# Reshaping a nanobody against a tick autophagy protein

The target is an autophagy-related protein from the tick genus Amblyomma, or possibly one domain of it.

Target sequence: MSTAEARSFKEQRSLASRKEEVTSIRRRFPSKVPVIVERYAKEKNLPLLDKTKFLVPQELTMSQFVSIVRNRLQISACQSFYLLVDNRSMANLSKTLSDVYAECHDEDGFLYITYASQEMFGV

The site spans strand residues K32 and K53 to P57, helix residues F65, I68, V69, N71 and R72, and loop residues F29, K51, T52, E59 and L60. The binder is a 116-residue nanobody, which contacts it through the loops CDR1, CDR2 and CDR3.

Starting nanobody: EVQLQASGGGLVQAGGSLRLSCAASRSIRYILTMGWYRQAPGKQRELVASIDILGRTNYPDSVKGRFAISRDNAENTVYLQMNSLKPEDTAVYYCNTQFGSGDEFWGQGTQVTVSS

Every structure and outcome here comes from computation, and none from measurement. Numbering runs sequentially along each chain, without an antibody scheme. Mutations are always in the binder, and each variant is compared with its parent, the best design so far.

## The loops over the target's strands and helix

The first variant is L32E+L54F. In CDR1, L32 packs against target F54, V56 and I68, while in CDR2, L54 rests on target P57, E59 and L60. Predicted binding is much weaker, and no reliable pose emerges. Burying a glutamate among hydrophobic side chains is probably costly, though the new ring at 54 may also interfere.

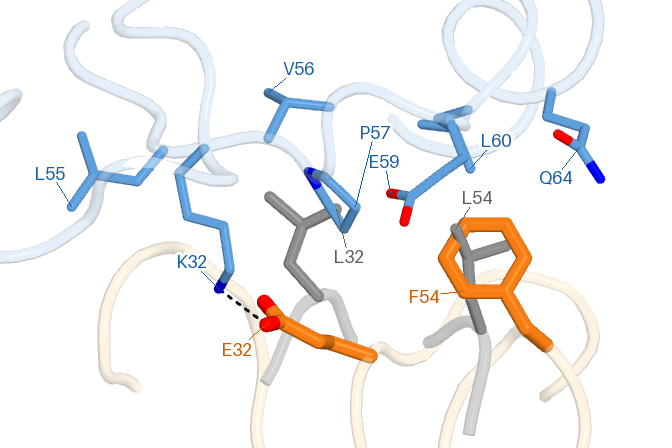
L32E+L54F near target K32, V56, P57 and L60, with old side chains in gray, new ones in orange and target residues in blue. Dashes in these pictures mark polar contacts in a single prediction; only those that persist from model to model count as bonds in the text.

Next comes R26N+Y30R+F99Y+F105V. Y30 lies against target S67, I68 and N71, and F99 touches target F54 and R72 while making a backbone hydrogen bond with target L55. R26 and F105 only graze target Q74 and R72, respectively. The result is far weaker predicted binding, with no dependable pose. An arginine at 30 could be repelled by target R72, but any of the four mutations may contribute.

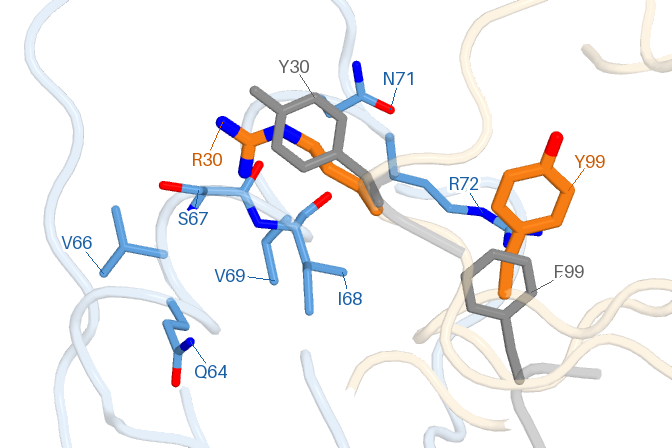
Y30R and F99Y on the parent's pose, near target S67, I68, N71 and R72.

Y30T+S101G changes the same helix-facing tyrosine, along with a CDR3 serine that brushes target E21, R28, K53 and L55. Predicted binding drops sharply, and the complex cannot be placed with confidence. Threonine probably covers less of the helix than tyrosine does, and glycine may loosen CDR3.

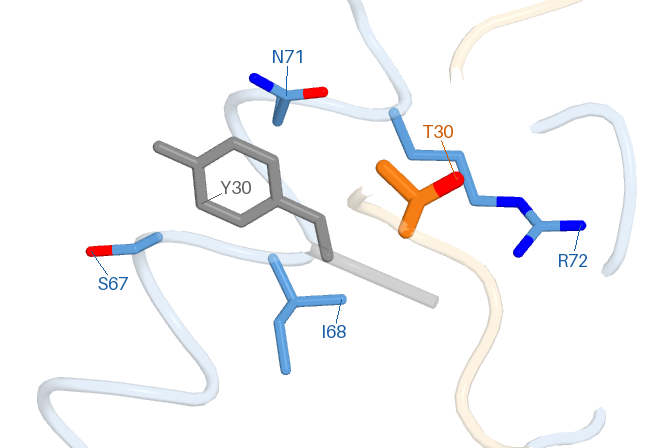
Y30T beside target S67, I68, N71 and R72.

L54F+D103Q pairs the leucine over target P57, E59 and L60 with an aspartate that touches target K51 and forms a salt bridge with target R72. This variant is predicted to bind much more weakly and has no trustworthy pose. Glutamine cannot supply the negative charge for that bridge, and phenylalanine may fit poorly at 54.

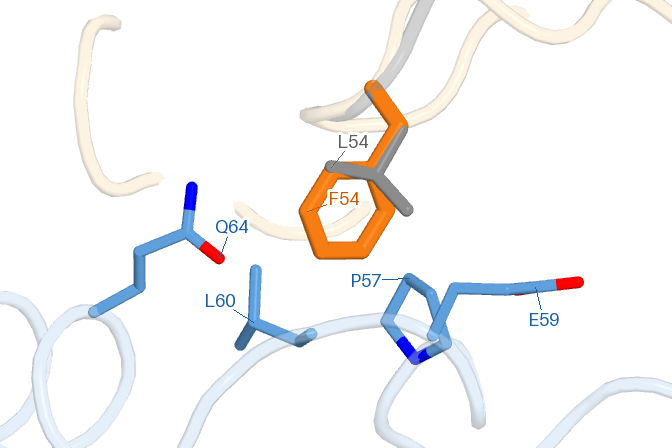
L54F on the parent's pose, near target P57, E59 and L60.

L54G+F105R removes that leucine's side chain and replaces the phenylalanine that skims target R72. Predicted binding is again far weaker, with the pose left uncertain. Glycine offers nothing to cover target P57 and L60, and the arginine may bring like charges together.

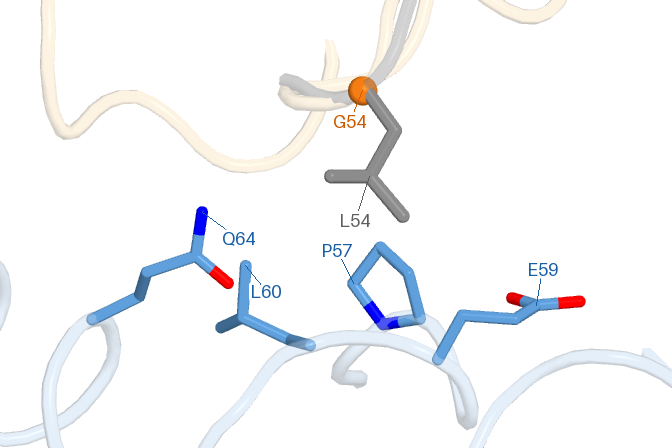
L54G on the parent's pose, facing target P57, E59 and L60.

## CDR3 along the strand around K53

In Q98E+S101L, the glutamine being replaced has no consistent target contact, and the serine has only glancing ones. Predicted binding is stronger, so this variant becomes the parent. E98 forms salt bridges with target K51 and R72. L101 packs against target I25, K53, F54 and L55, with a backbone hydrogen bond to K53, while binder F99 loses its contact with target F54. Two underused positions now match their surroundings, one by charge and one by hydrophobic packing, and either could account for the gain.

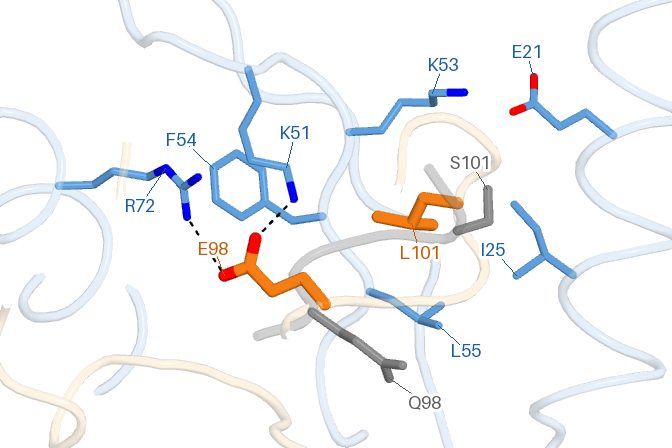
Q98E+S101L among target I25, K51, K53, F54, L55 and R72.

L32F+G100N enlarges the leucine on target F54, V56 and I68 and replaces a glycine whose backbone hydrogen-bonds to target R28. Predicted binding falls steeply, leaving no credible pose. Glycine permits backbone angles that other residues find difficult, so CDR3 may be strained, although this pair cannot separate that from an effect at 32.

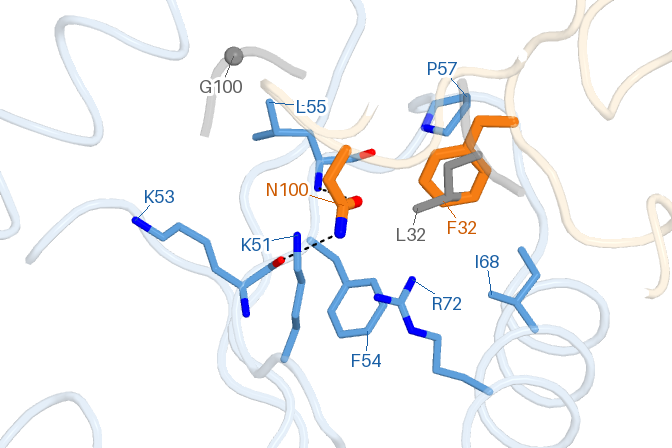
L32F+G100N near target K53, F54, L55 and I68.

G100K+L101V changes the same glycine and the leucine lying along target I25 and K53 to L55. Much weaker predicted binding follows. K100 finds no lasting contact, and V101 only brushes target E21 and K53. Binder F99 gains packing on target F29 and L55, but binder T33 loses its hydrogen bond to target K32. The tip of CDR3 seems to lose its hold, perhaps through a changed backbone or valine's shorter reach.

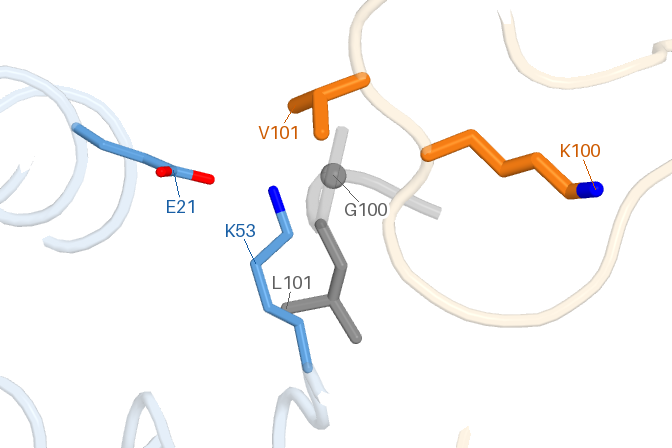
G100K+L101V near target E21 and K53, with the parent laid onto the variant's pose.

D52W+E98Q+G100Q+L101D alters both of those positions, plus D52, which pairs with target K32, and E98, which pairs with target K51 and R72. Predicted binding is far weaker, and no convincing pose is found. Removing these salt-bridge partners while putting a charge in place of a packed leucine gives several plausible causes.

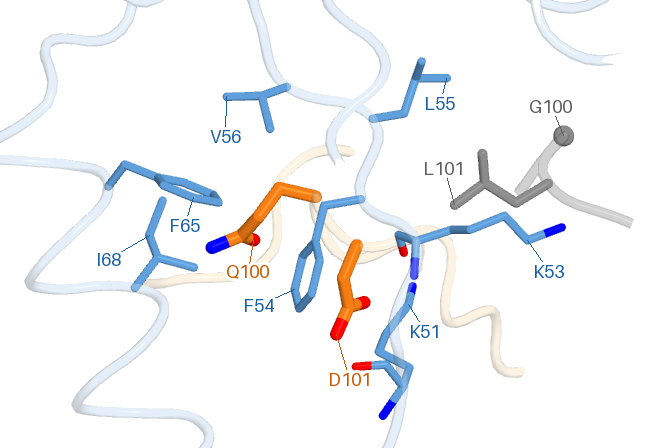
G100Q and L101D on the parent's pose, near target K53, F54 and L55.

## The charged residues around the site

T33I+R56H replaces a threonine that hydrogen-bonds to target K32 and an arginine that forms a salt bridge with target E59. The pair strengthens predicted binding and is carried forward. I33 just touches target K32, and H56 packs against target E59 without the bridge. Elsewhere, binder D52, E98 and F99 gain packing on target K32, K51 and F29, respectively, and binder R26 leaves target Q74. The mutated residues' own contacts do not explain the gain, which may come from neighbors settling more closely.

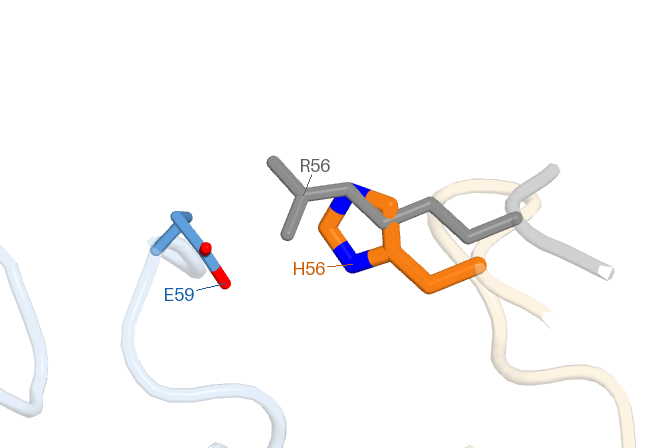
R56H beside target E59.

H56R+E98W restores the arginine beside target E59 and replaces the glutamate bridging target K51 and R72. Predicted binding weakens greatly. R56 regains its salt bridge, while W98 packs against target K51 and R72 without balancing their charge. This suggests that charge pairing at 98 is worth more than at 56, though neither mutation is tested alone.

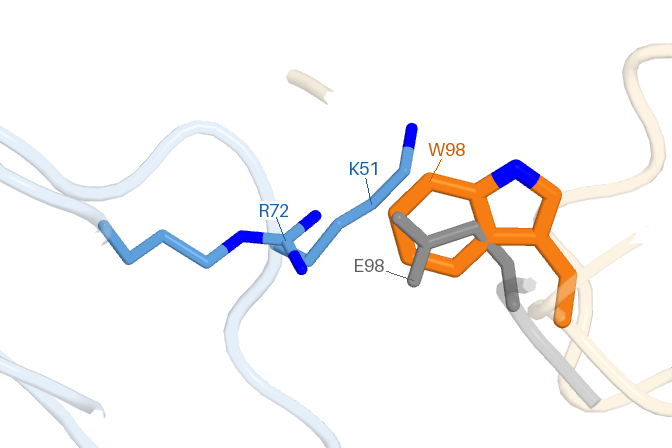
E98W beside target K51 and R72.

The next variant is I33L+D52G+F99W+L101Y. In the parent, I33 grazes target K32, D52 pairs with that lysine and touches target P57, F99 rests on target F29, and L101 follows target K53 to L55. The predicted outcome is much weaker binding. L33 remains peripheral, G52 has no stable contact, W99 lies against target I68 and R72, and Y101 gains a hydrogen bond to target E21. Meanwhile, binder L32 loses target F54, and binder I53 and L54 lose target P57. The new contacts apparently cannot repay the lost salt bridge and central packing.

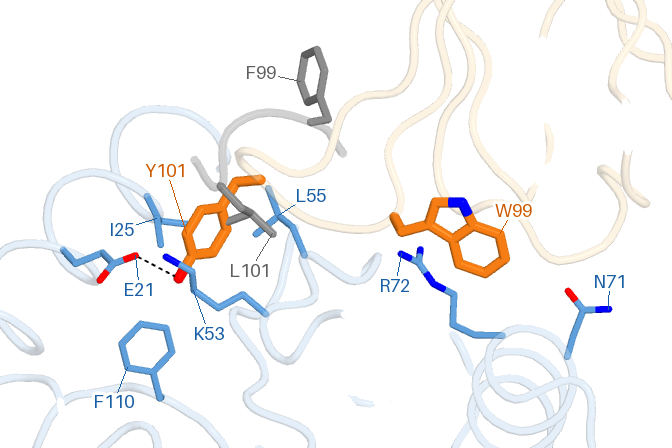
F99W and L101Y near target E21, I25, K53, L55 and R72.

## The hydrophobic surface between strand and helix

L32F+T57I+F99L+G102D changes the leucine on target F54, V56 and I68, the phenylalanine on target F29, and two residues without regular target contacts. Predicted binding is stronger, making this the new parent.

F32 keeps the leucine's partners and also reaches target L60 and F65. L99 packs against target F29 and L55, D102 hydrogen-bonds to the backbone of target T52 and K53, and I57 stays out of contact. Binder Y30 trades packing on target S67 for a backbone hydrogen bond to target R72, while binder E98 gains target F54 and loses its salt bridge to target K51. Fuller hydrophobic packing and the new hydrogen bonds probably help, although the credit cannot be divided. The earlier loss with L32F may therefore reflect G100N or the different surrounding residues.

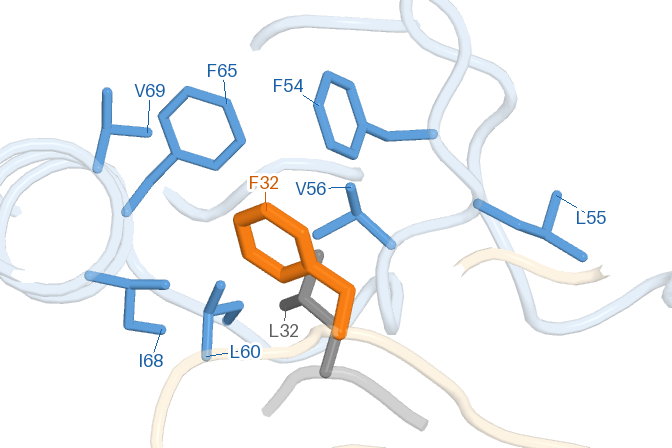
L32F among target F54, V56, L60, F65 and I68.

L54Y+L99A changes the leucine covering target P57, E59 and L60 and the one touching target F29 and L55. The variant has far weaker predicted binding and no reliable pose. Alanine probably leaves a gap, and tyrosine may suit position 54 as poorly as phenylalanine appears to.

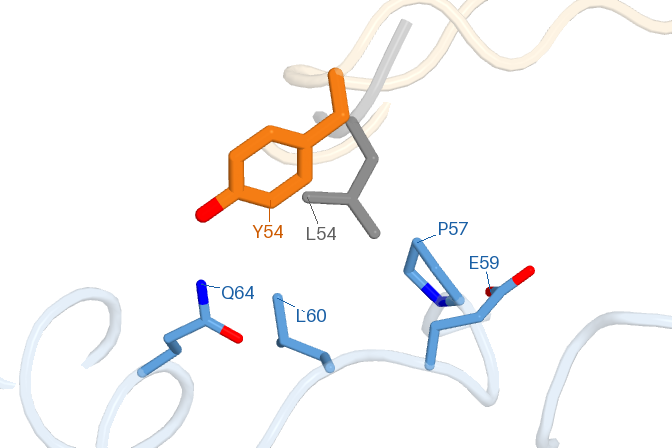
L54Y on the parent's pose, near target P57, E59 and L60.

F32L+H56R+E98Q+D102G returns four positions to their starting residues. F32 spans the hydrophobic surface, H56 skims target K32 and E59, E98 pairs with target R72, and D102 bonds to the backbone of target T52 and K53. Predicted binding declines sharply, with no settled pose. The combined loss of packing, charge and hydrogen bonding is a likely cause.

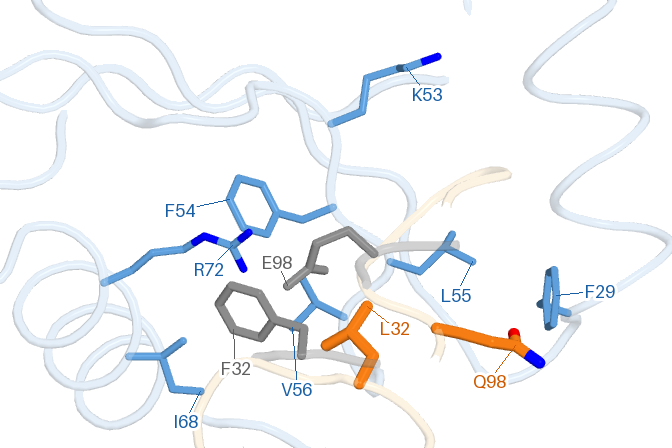
F32L and E98Q near target F54, V56, I68 and R72.

Y30H+I31D+F32L+L101E again changes F32, together with Y30 on target I68, N71 and R72, I31 at the edge of target R72, and L101 on target K53. Predicted binding is much weaker, and the pose shifts. D31 gains a salt bridge to target R72, but H30 keeps only target N71, L32 no longer reaches target L60 or F65, and E101 has no steady partner. Binder L99 also loses target F29. An added charge pair seems unable to compensate for so much lost packing.

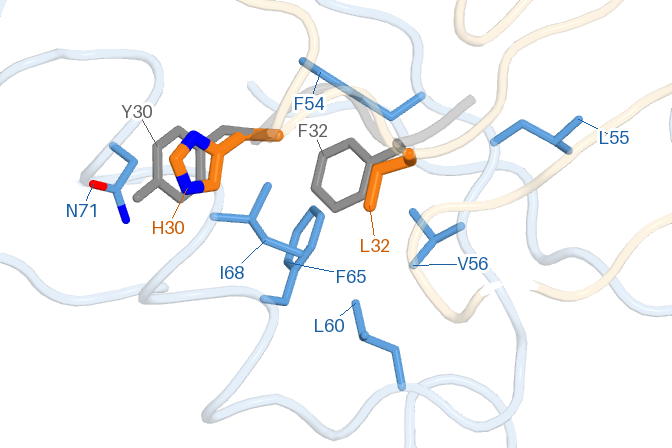
Y30H and F32L near target F54, L60, F65, I68 and N71.

## The contacts at P57 and R72

L54I+D102E makes two conservative changes, to the leucine on target P57, E59 and L60 and the aspartate bonded to the backbone of target T52 and K53. Predicted binding is weaker, though by less than in the other losses. I54 keeps target P57 and E59 but misses L60. E102 loses the hydrogen bonds and sits near the like charge of target E21. Branching and length appear to matter even when the chemistry is preserved.

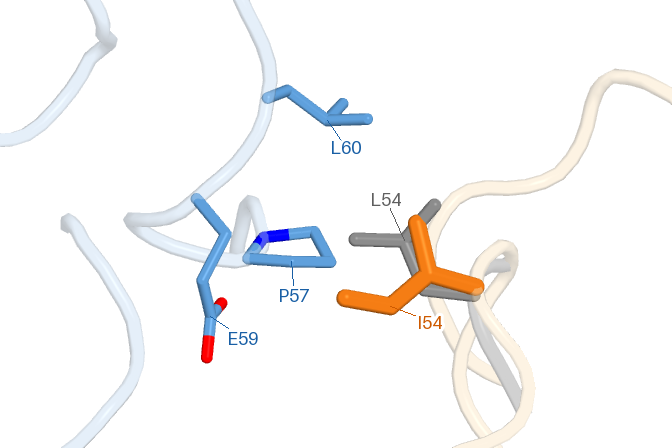
L54I beside target P57, E59 and L60.

I53V+N96F shortens an isoleucine packed against target P57 and I68 and enlarges an asparagine with no persistent target contact. Predicted binding is far weaker, and the pose is unresolved. Valine may leave a cavity, or phenylalanine may disturb the base of CDR3, but the contacts cannot distinguish these possibilities.

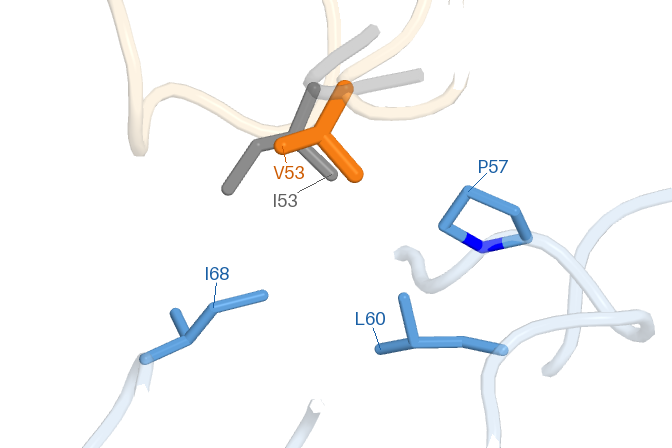
I53V near target P57, L60 and I68.

I31A+E98Q trims the isoleucine that grazes target R72 and neutralizes the glutamate that pairs with it and packs on target K51 and F54. Predicted binding again drops steeply, without a dependable pose. Every variant that replaces E98 does poorly, which points to the lost charge, although I31 may also help shape CDR1.

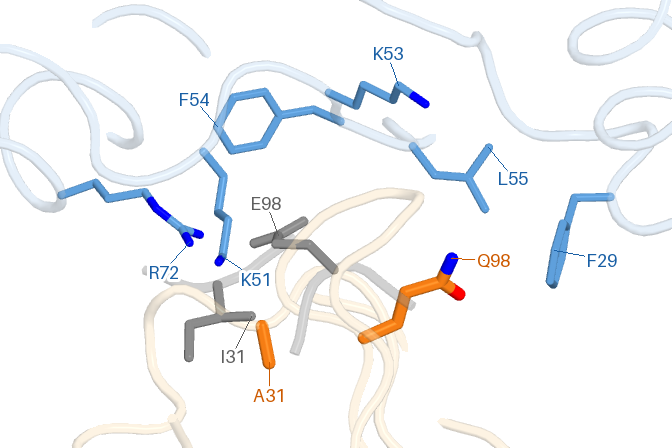
I31A+E98Q near target K51, F54 and R72.

## What the target asks of a binder

The best design carries L32F+T33I+R56H+T57I+Q98E+F99L+S101L+G102D. Its predicted binding is much stronger than that of the starting nanobody, and its interface is modelled with confidence.

Final nanobody: EVQLQASGGGLVQAGGSLRLSCAASRSIRYIFIMGWYRQAPGKQRELVASIDILGHINYPDSVKGRFAISRDNAENTVYLQMNSLKPEDTAVYYCNTELGLDDEFWGQGTQVTVSS

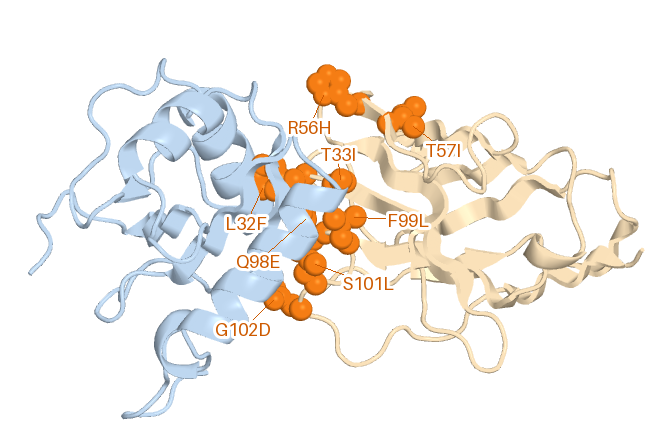
The final complex, with the target in pale blue, the binder in pale orange and side chains that differ from the start as orange spheres.

The predictions favor a closely fitted hydrophobic center. Binder F32 spans target F54, V56, L60, F65 and I68, with binder Y30 on the helix and binder I53 and L54 over target P57. Leucine appears best at 54, since variants with an aromatic residue, glycine or even isoleucine there all fare worse. In CDR3, leucines at 99 and 101 suit target F29, L55 and K53, and keeping glycine at 100 is favored.

Around that center, the predictions favor acidic side chains in specific places: binder D52 against target K32, E98 against target R72, D103 against target K51, and D102 at the backbone of target T52 and K53. A salt bridge to target E59 appears dispensable.

They argue against putting charge at binder positions 32 or 101, replacing Y30, neutralizing the acidic residues, or lengthening D102 toward target E21. Since every variant combines mutations, these preferences are inferences from recurring patterns and modelled contacts.